Target, a MOSC domain-containing protein from the Rhizobium/Agrobacterium group: MCMREIGRVAEVWRYPVSSVGGEALADIAVSPQGVAGDRRFGLFDRATGLAAAPEKEPRWRPALFLDGAGGDAAMPQIRFPDGAALWLDDSALEERLTAHFGFYAGVGVYDGVLEGGDLRFPVISNRYTTAPLHLVTTASLDHLAGIGAFSELDRRRFRPSVLIESFDGEGFVENDWIGRTLRIGGTEIAVTEPTRRCGMTLLAQPGVVEDPNVLRTIMRHNGRNFGAYGTPSAESRIAVGDPVYAES

Starting design, a 94-residue minibinder: GLEEEYVGLSKEELEKALTEYQNKKADEYVKPYLNEKDFKKIKEKLDNELHNIQLGYITHREKSGESEADLIKDALEEIDELVELYEKKVKAAQ

Predicted starting complex, target first:
């Protein structure tokens, strides 16, 4: 089986806190469980115990105006719209979250994410399965923008782990990878299924307007899929600039 | 087609009608292959999918510039396709 160079890594992203914006990095550590440090924490309503769901509950939409970031990935910060950044274990954090949302909001750690637990945070129920890498290409972004007549289509709507600059191919090129192997730098990745999209893609974020036509266009033209999930075969690292190879 | 029967309904009436449509299809095509516990799990997944179908086609239909009948037709087609997908999955697991 020959491998052909089809692109290069344009961006890598990490999202330490679910429903909250992430950070673009120079490189990310990956494993069969996904991106190290990814979606380890979540927001929840302290009065009800229910997790944040911006796509289902408008009161949670302010989460999309926060960013999660972590230096060495040991403890992320949340950055608020005024520029203030607080560590997740800061005693003032939940007061700031509560002010931001207008109701008593907390931060928890998902069960099964940390060996041995982390006593600084309540354990909360995970609303989602552990996600592998989410792969998106510039070809797919360009294609979606064209068929939906979007003047600007921000990749942050799709929360990619890896954005790949495609050298050739048109359309939703990730669909051709399903069931095959990519190699990104030195990392082998099994591409397992297309990424099914939800209402998160249409919601507003900083510099990104609410636009229901994004989700509708994906539904009509790609069966509500955009991008693909990939599972690394081993522990490795993916960096901006890494070449991307696909089975030919 | 059936979309014409739904044209003119309020947002709440239309959401209820689409929910009833999906429930009827799931009861007919998926439920016969599952015990109650497993069917409840599939229903939760279908309800989550329906929420996204409504967001894409119904909730913001006034802003779309498209005919209400066409949007409802597309929503019904999405529901049919989802139920068919789950029917195939549960049959394959037998």
């Amino acid at each position: 089986m020959c491998m052909r160079e089809i692109g290069r890594v344009a961006e890598v992203w990490r999202y330490p806190v679910s429903s909250v914006g992430g950070e673009a990095l120079a490189d990310i550590a990956v494993s069969p469980q996904g991106v190290a440090g990814d979606r380890r924490f979540g927001l929840f309503d302290r009065a009800t115990g229910l997790a944040a769901a911006p796509e289902k509950e408008p009161r949670w939409r302010p989460a999309l105006f926060l960013d999660g970031a972590g230096g060495d990935a040991a403890m992320p910060q949340i950055r608020f719209p005024d520029g203030a950044a607080l560590w997740l274990d800061d005693s003032a954090l939940e007061e700031r979250l509560t002010a931001h949302f207008g109701f008593y909001a907390g931060v928890g750690v998902y069960d099964g994410v940390l060996e041995g637990g982390d006593l600084r945070f309540p354990v909360i129920s995970n609303r989602y399965t552990t996600a592998p890498l989410h792969l998106v290409t510039t070809a797919s972004l360009d294609h979606l923008a064209g068929i939906g007549a979007f003047s600007e289509l921000d990749r942050r709507r799709f929360r990619p782990s890896v954005l790949i600059e495609s050298f050739d191919g048109e359309g939703f090129v990730e669909n051709d990878w399903i069931g095959r192997t990519l190699r990104i730098g030195g990392t082998e990745i099994a591409v397992t299924e297309p990424t099914r999209r939800c209402g998160m893609t249409l919601l507003a974020q900083p510099g990104v307007v609410e636009d229901p036509n994004v989700l509708r266009t994906i539904m009509r033209h790609n069966g509500r899929n955009f991008g693909a999930y990939g599972t690394p075969s081993a522990e490795s690292r993916i960096a901006v600039g890494d070449p991307v190879y696909a089975e030919s | 087609g059936l979309e014409e029967e739904y044209v003119g309904l309020s947002k709440e009436e239309l959401e209820k009608a689409l929910t009833e449509y999906q429930n009827k299809k799931a009861d007919e095509y998926v439920k016969p292959y599952l015990n109650e516990k497993d069917f409840k799990k599939i229903k939760e997944k279908l309800d989550n999918e329906l929420h996204n179908i409504q967001l894409g086609y119904i909730t913001h239909r006034e802003k779309s510039g498209e005919s209400e009948a066409d949007l409802i037709k597309d929503a019904l087609e999405e529901i049919d396709e989802l139920v068919e997908l789950y029917e195939k999955k549960v049959k394959a697991a037998q």

The site on the target combines positively charged side chains (K56, R196, R216, R220 and R224) with nonpolar ones (L202, P212, L215 and M219). The binder lays helix 3 across this surface, with support from the following loop and helix 4.

Every structure and binding outcome here comes from computation rather than experiment. Each round makes one mutation in the current lead, the best binder so far, beginning with the starting design.

## Round 1: position 74

Compared with the current lead, does D to E at position 74 improve binding?

Prediction: No, binding declines. D74, in binder helix 4, forms a salt bridge with target R220. Glutamate keeps the charge but is longer, which may spoil the geometry of that pair. The variant has no reliable pose in which to check this, and D74 stays.

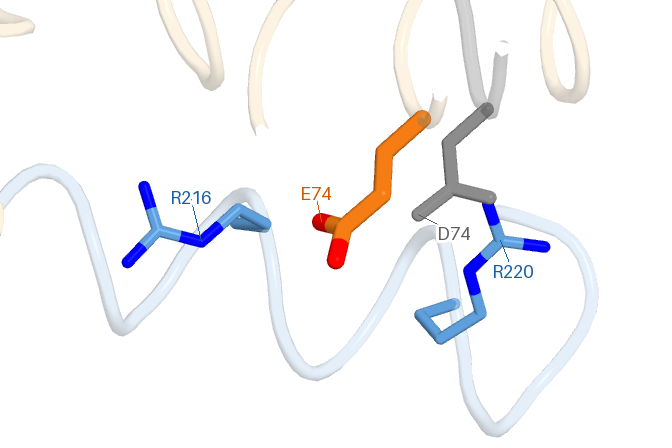
D to E at position 74, with the old side chain in gray, the new one in orange, and target R216 and R220 in blue. In every panel, a dashed line is a polar contact in that particular model; the description keeps to bonds found in a majority of the models.

## Round 2: position 56

Is binding increased, decreased or unchanged by G to Q at position 56?

Prediction: Greatly decreased. The backbone of G56, in binder helix 3, hydrogen bonds to target R216. With glutamine, the binder's placement becomes uncertain. A long polar side chain may be hard to accommodate where the helix runs so close to the target, and the mutation is dropped.

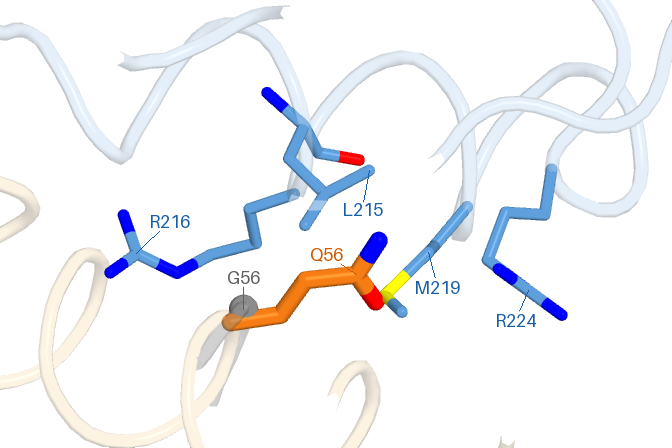
G to Q at position 56, overlaid on the earlier design's pose, with target L215, R216, M219 and R224.

## Round 3: position 60

Consider H to L at position 60: does binding drop?

Prediction: Yes, it drops sharply. H60, in binder helix 3, rests against target P212. Leucine replaces a polar ring with a branched hydrocarbon, and the variant finds no dependable pose. Leucine can generally pack against proline, so the contacts do not explain the loss. The lead keeps H60.

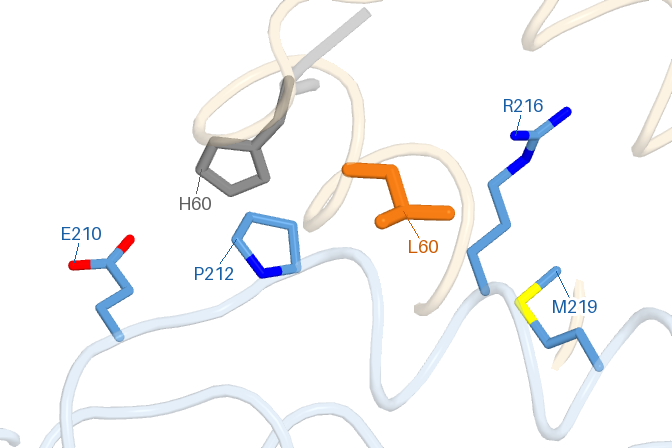
H to L at position 60, with target E210, P212, R216 and M219.

## Round 4: position 71

Is L to H at position 71 worth synthesizing for tighter binding?

Prediction: No, it probably binds far worse. L71, in binder helix 4, only grazes target R216 and R220, and the histidine variant cannot be placed with confidence. With so little direct contact to lose, the cost may lie in how the binder's own helices pack. L71 remains.

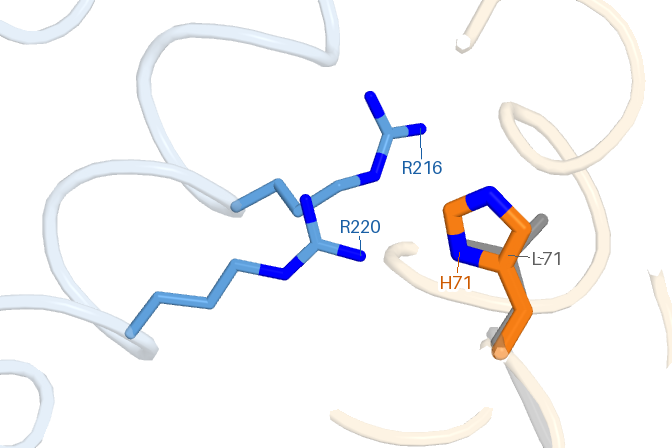
L to H at position 71, overlaid on the earlier design's pose, with target R216 and R220.

## Round 5: position 53

In which direction does I to W at position 53 shift affinity?

Prediction: Downward; affinity likely drops a long way. I53, in binder helix 3, lies against target M219, a natural pairing of nonpolar side chains. Tryptophan is also hydrophobic but leaves the binding pose unresolved, perhaps because its rigid rings need more room. The lead retains I53.

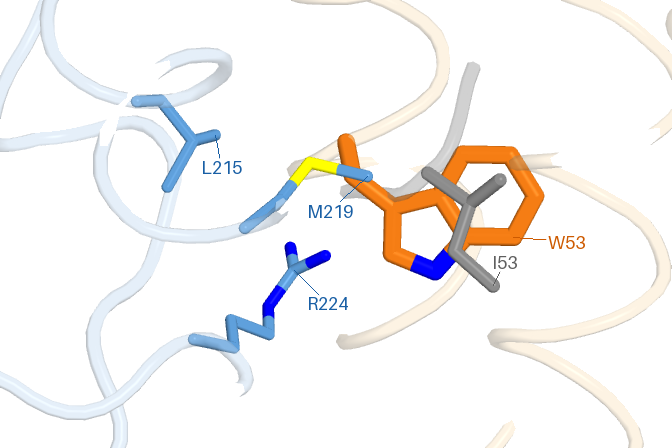
I to W at position 53, with target L215, M219 and R224.

## Round 6: position 71

If L to Y at position 71 were the only difference from the current lead, would binding remain the same?

Prediction: No, it would decrease greatly. The faint contact of binder L71 with target R216 and R220 again gives way to an uncertain pose. Both histidine and tyrosine fare badly, suggesting that this spot in helix 4 suits leucine better than a ring with polar atoms. L71 is kept.

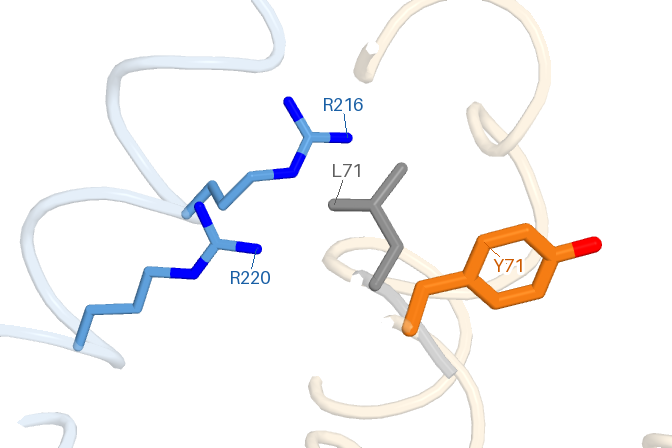
L to Y at position 71, with target R216 and R220.

## Round 7: position 57

Does Y to V at position 57 improve binding over the current lead?

Prediction: No, binding declines steeply. Y57, in binder helix 3, spreads across target R216, M219 and R220, and aromatic rings pair well with both arginine and methionine. The valine variant has no trustworthy pose, possibly because its short side chain cannot span that surface. Y57 stays.

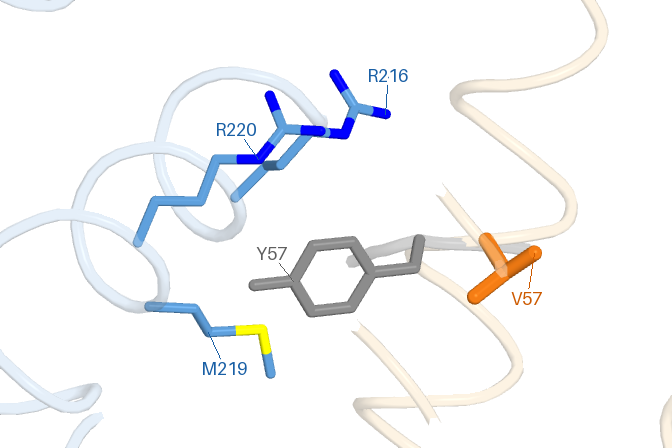
Y to V at position 57, overlaid on the earlier design's pose, with target R216, M219 and R220.

## Round 8: position 55

How would you classify binding after L to W at position 55: increased, decreased or unchanged?

Prediction: Decreased, by a wide margin. L55, in binder helix 3, brushes target E55, G199, L202, P212 and L215. Light contact need not mean spare room: tryptophan may crowd these neighbours, although its pose is too uncertain to tell. The mutation is set aside.

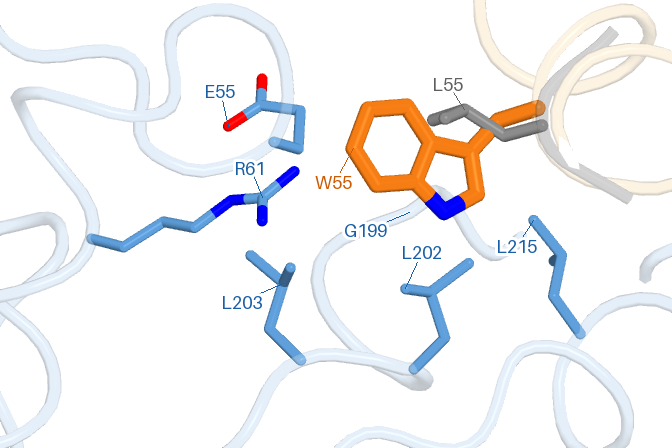
L to W at position 55, with target E55, R61, G199, L202, L203 and L215.

## Round 9: position 57

Judge Y to E at position 57: does binding drop?

Prediction: Yes, it drops heavily. Binder Y57 lies against target R216, M219 and R220, and glutamate could in principle pair with either arginine. Yet no convincing pose emerges. Together with the valine result, this suggests that the ring's broad surface matters more here than charge. The lead is unchanged.

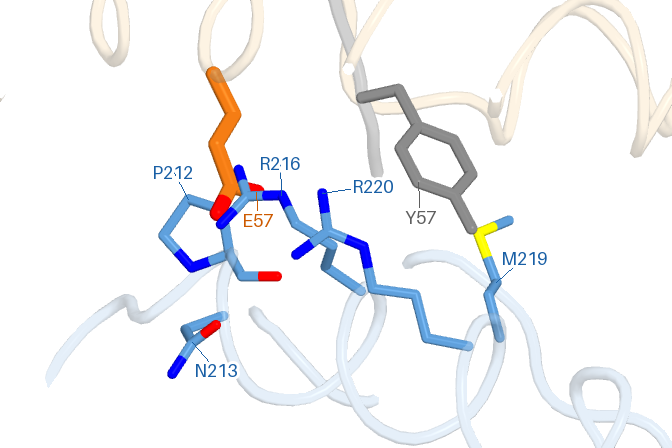
Y to E at position 57, overlaid on the earlier design's pose, with target P212, N213, R216, M219 and R220.

## Round 10: position 52

If the goal is tighter binding, is N to Y at position 52 worth making?

Prediction: No, it probably binds much worse. N52, in binder helix 3, nestles against target C198 and R224 and hydrogen bonds to the backbone of target G199. Tyrosine probably cannot reproduce that small amide's fit, and its contacts cannot be assigned reliably. N52 remains.

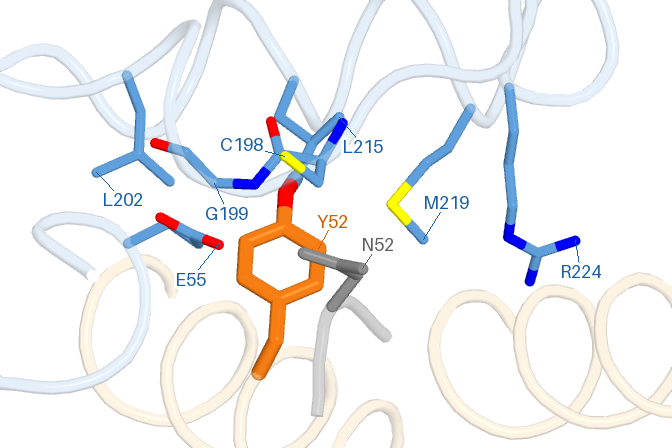
N to Y at position 52, with target residues including C198, G199, L215 and R224.

## Round 11: position 64

Which way does S to W at position 64 move affinity?

Prediction: Downward; affinity likely falls sharply. S64, in the binder loop after helix 3, only skims target R216, and the tryptophan variant settles into no clear pose. The bulky ring may disturb the loop, but the contacts offer no firm explanation. S64 is kept.

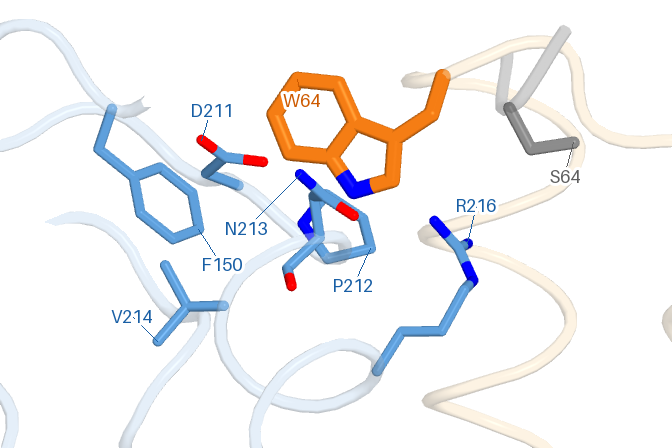
S to W at position 64, overlaid on the earlier design's pose, with target residues including P212, N213 and R216.

## Round 12: position 85

With L to E at position 85 as the only change to the current lead, would binding stay the same?

Prediction: No, it would increase greatly. L85, in binder helix 4, makes no consistent contact with the target, whereas E85 forms salt bridges with target R196 and R224. Binder E78 also gains a salt bridge to R224, while binder E49 loses its own to that residue.

The likely explanation is that a negative charge within reach of these arginines anchors helix 4. This variant becomes the current lead.

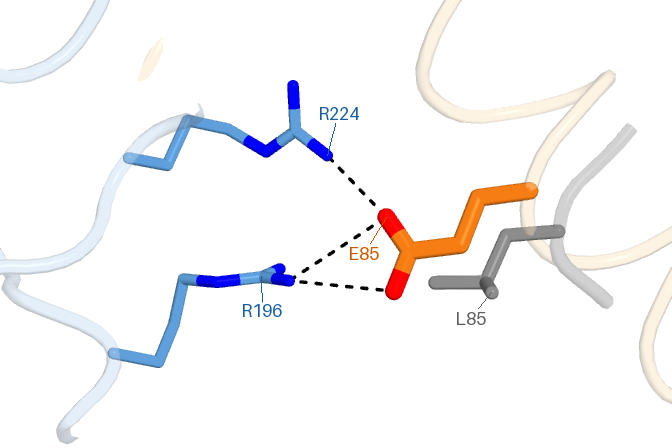
L to E at position 85, with target R196 and R224.

## Round 13: position 56

Against the current lead, which now carries E85, does G to V at position 56 improve binding?

Prediction: Yes, binding improves. Binder G56 offers a backbone hydrogen bond to target R216, whereas V56 fits against target L215, R216 and M219. A compact nonpolar side chain seems to suit this patch better than long, polar glutamine, though the two are tried on different leads.

Elsewhere, binder L55 settles against target L202, binder D74 gains a salt bridge to target R216, and binder E78 adds a backbone hydrogen bond with target R224. Binder Y57 loses its packing with target M219 and R220, and binder E66 its salt bridge to R220. V56 joins E85 in the lead.

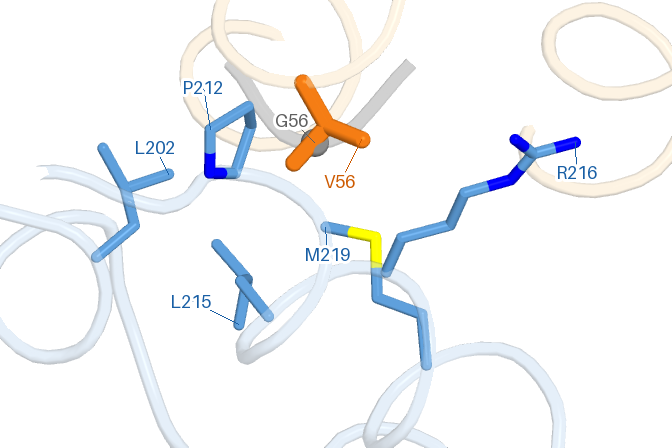
G to V at position 56, with target L202, P212, L215, R216 and M219.

## Round 14: position 55

Does L to D at position 55 leave binding increased, decreased or unchanged?

Prediction: Decreased. Binder L55 now presses against target L202, whereas D55 hardly reaches target E55, G199 and L202. A short, charged side chain probably gives up hydrophobic contact and may be repelled by target E55.

Binder H60 gains packing with target L202, binder K63 meets target P212, and binder E77 forms a salt bridge with target R220, but these evidently do not compensate. The lead keeps L55.

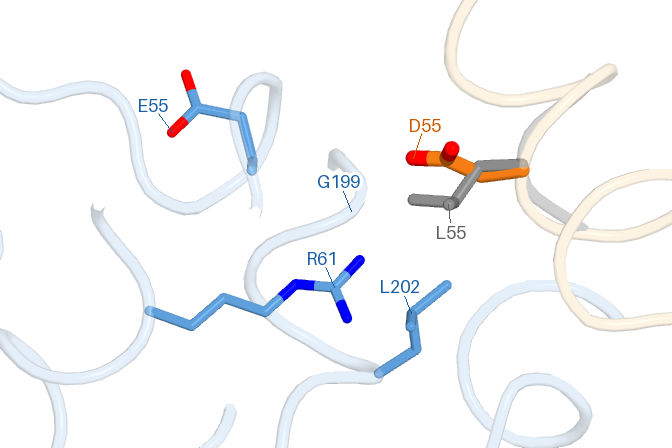
L to D at position 55, with target E55, R61, G199 and L202.

## Round 15: position 60

Judge H to L at position 60 in the current lead: does binding drop?

Prediction: No, it climbs. Binder H60 rests on target P212, while L60 lies against both P212 and R216. Binder E78 also gains packing with target M219. Leucine plausibly suits the proline ring and the hydrocarbon stem of arginine.

The same mutation fares far worse in round 3, without E85 and V56. They may steady the binder enough for leucine to help, though their separate roles in this reversal are untested. L60 is carried forward.

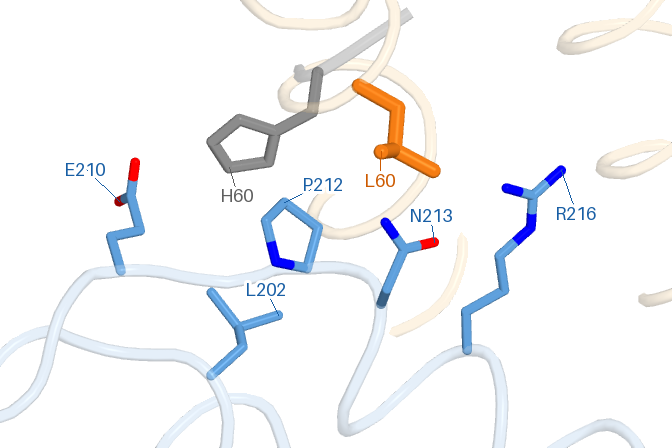
H to L at position 60, with target L202, E210, P212, N213 and R216.

## The final design

The best design overall combines L to E at position 85, G to V at position 56 and H to L at position 60. It is predicted to bind far better than the start, and its interface is modelled with confidence.

Final sequence: GLEEEYVGLSKEELEKALTEYQNKKADEYVKPYLNEKDFKKIKEKLDNELHNIQLVYITLREKSGESEADLIKDALEEIDELVEEYEKKVKAAQ

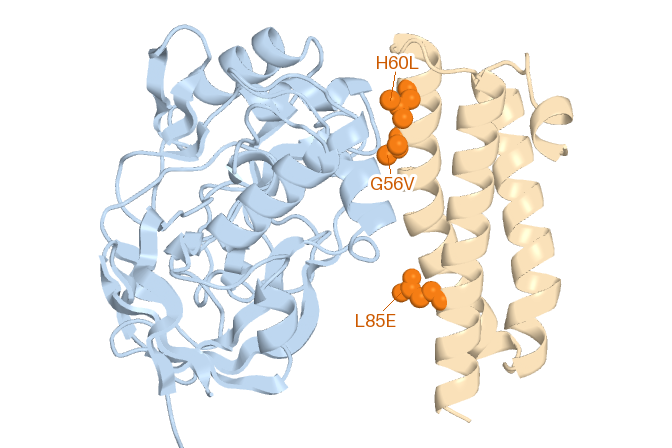
The whole final complex, with the target in pale blue, the binder in pale orange and the side chains that differ from the start as orange spheres.

## What this target wants from a binder

The predictions favor acidic side chains facing the target's arginines. Binder E85, which brings the largest predicted gain, pairs with target R196 and R224. In the final model, binder E49 also pairs with R196 and binder E78 with R224, while binder E66 and D74 meet target R216, and D74 reaches target R220 too. Binder K89 sits near the like charge of target R196, a possible liability that remains untested.

Along binder helix 3, the predictions favor moderately sized nonpolar side chains: I53 against target M219, L55 against target G199 and L202, V56 against target L215 and R216, and, with E85 and V56 present, L60 against target P212 and R216. They also favor keeping the aromatic ring of binder Y57 and the small amide of binder N52, which bonds to the backbone of target G199.

They disfavor large rings at binder positions 52, 53, 55, 64 and 71, as well as histidine at 71, aspartate at 55, glutamine at 56, valine at 57, and glutamate at 57 or 74. Most of these cautions come from the starting design alone, and position 60 shows that a mutation's predicted effect can reverse when the rest of the interface changes.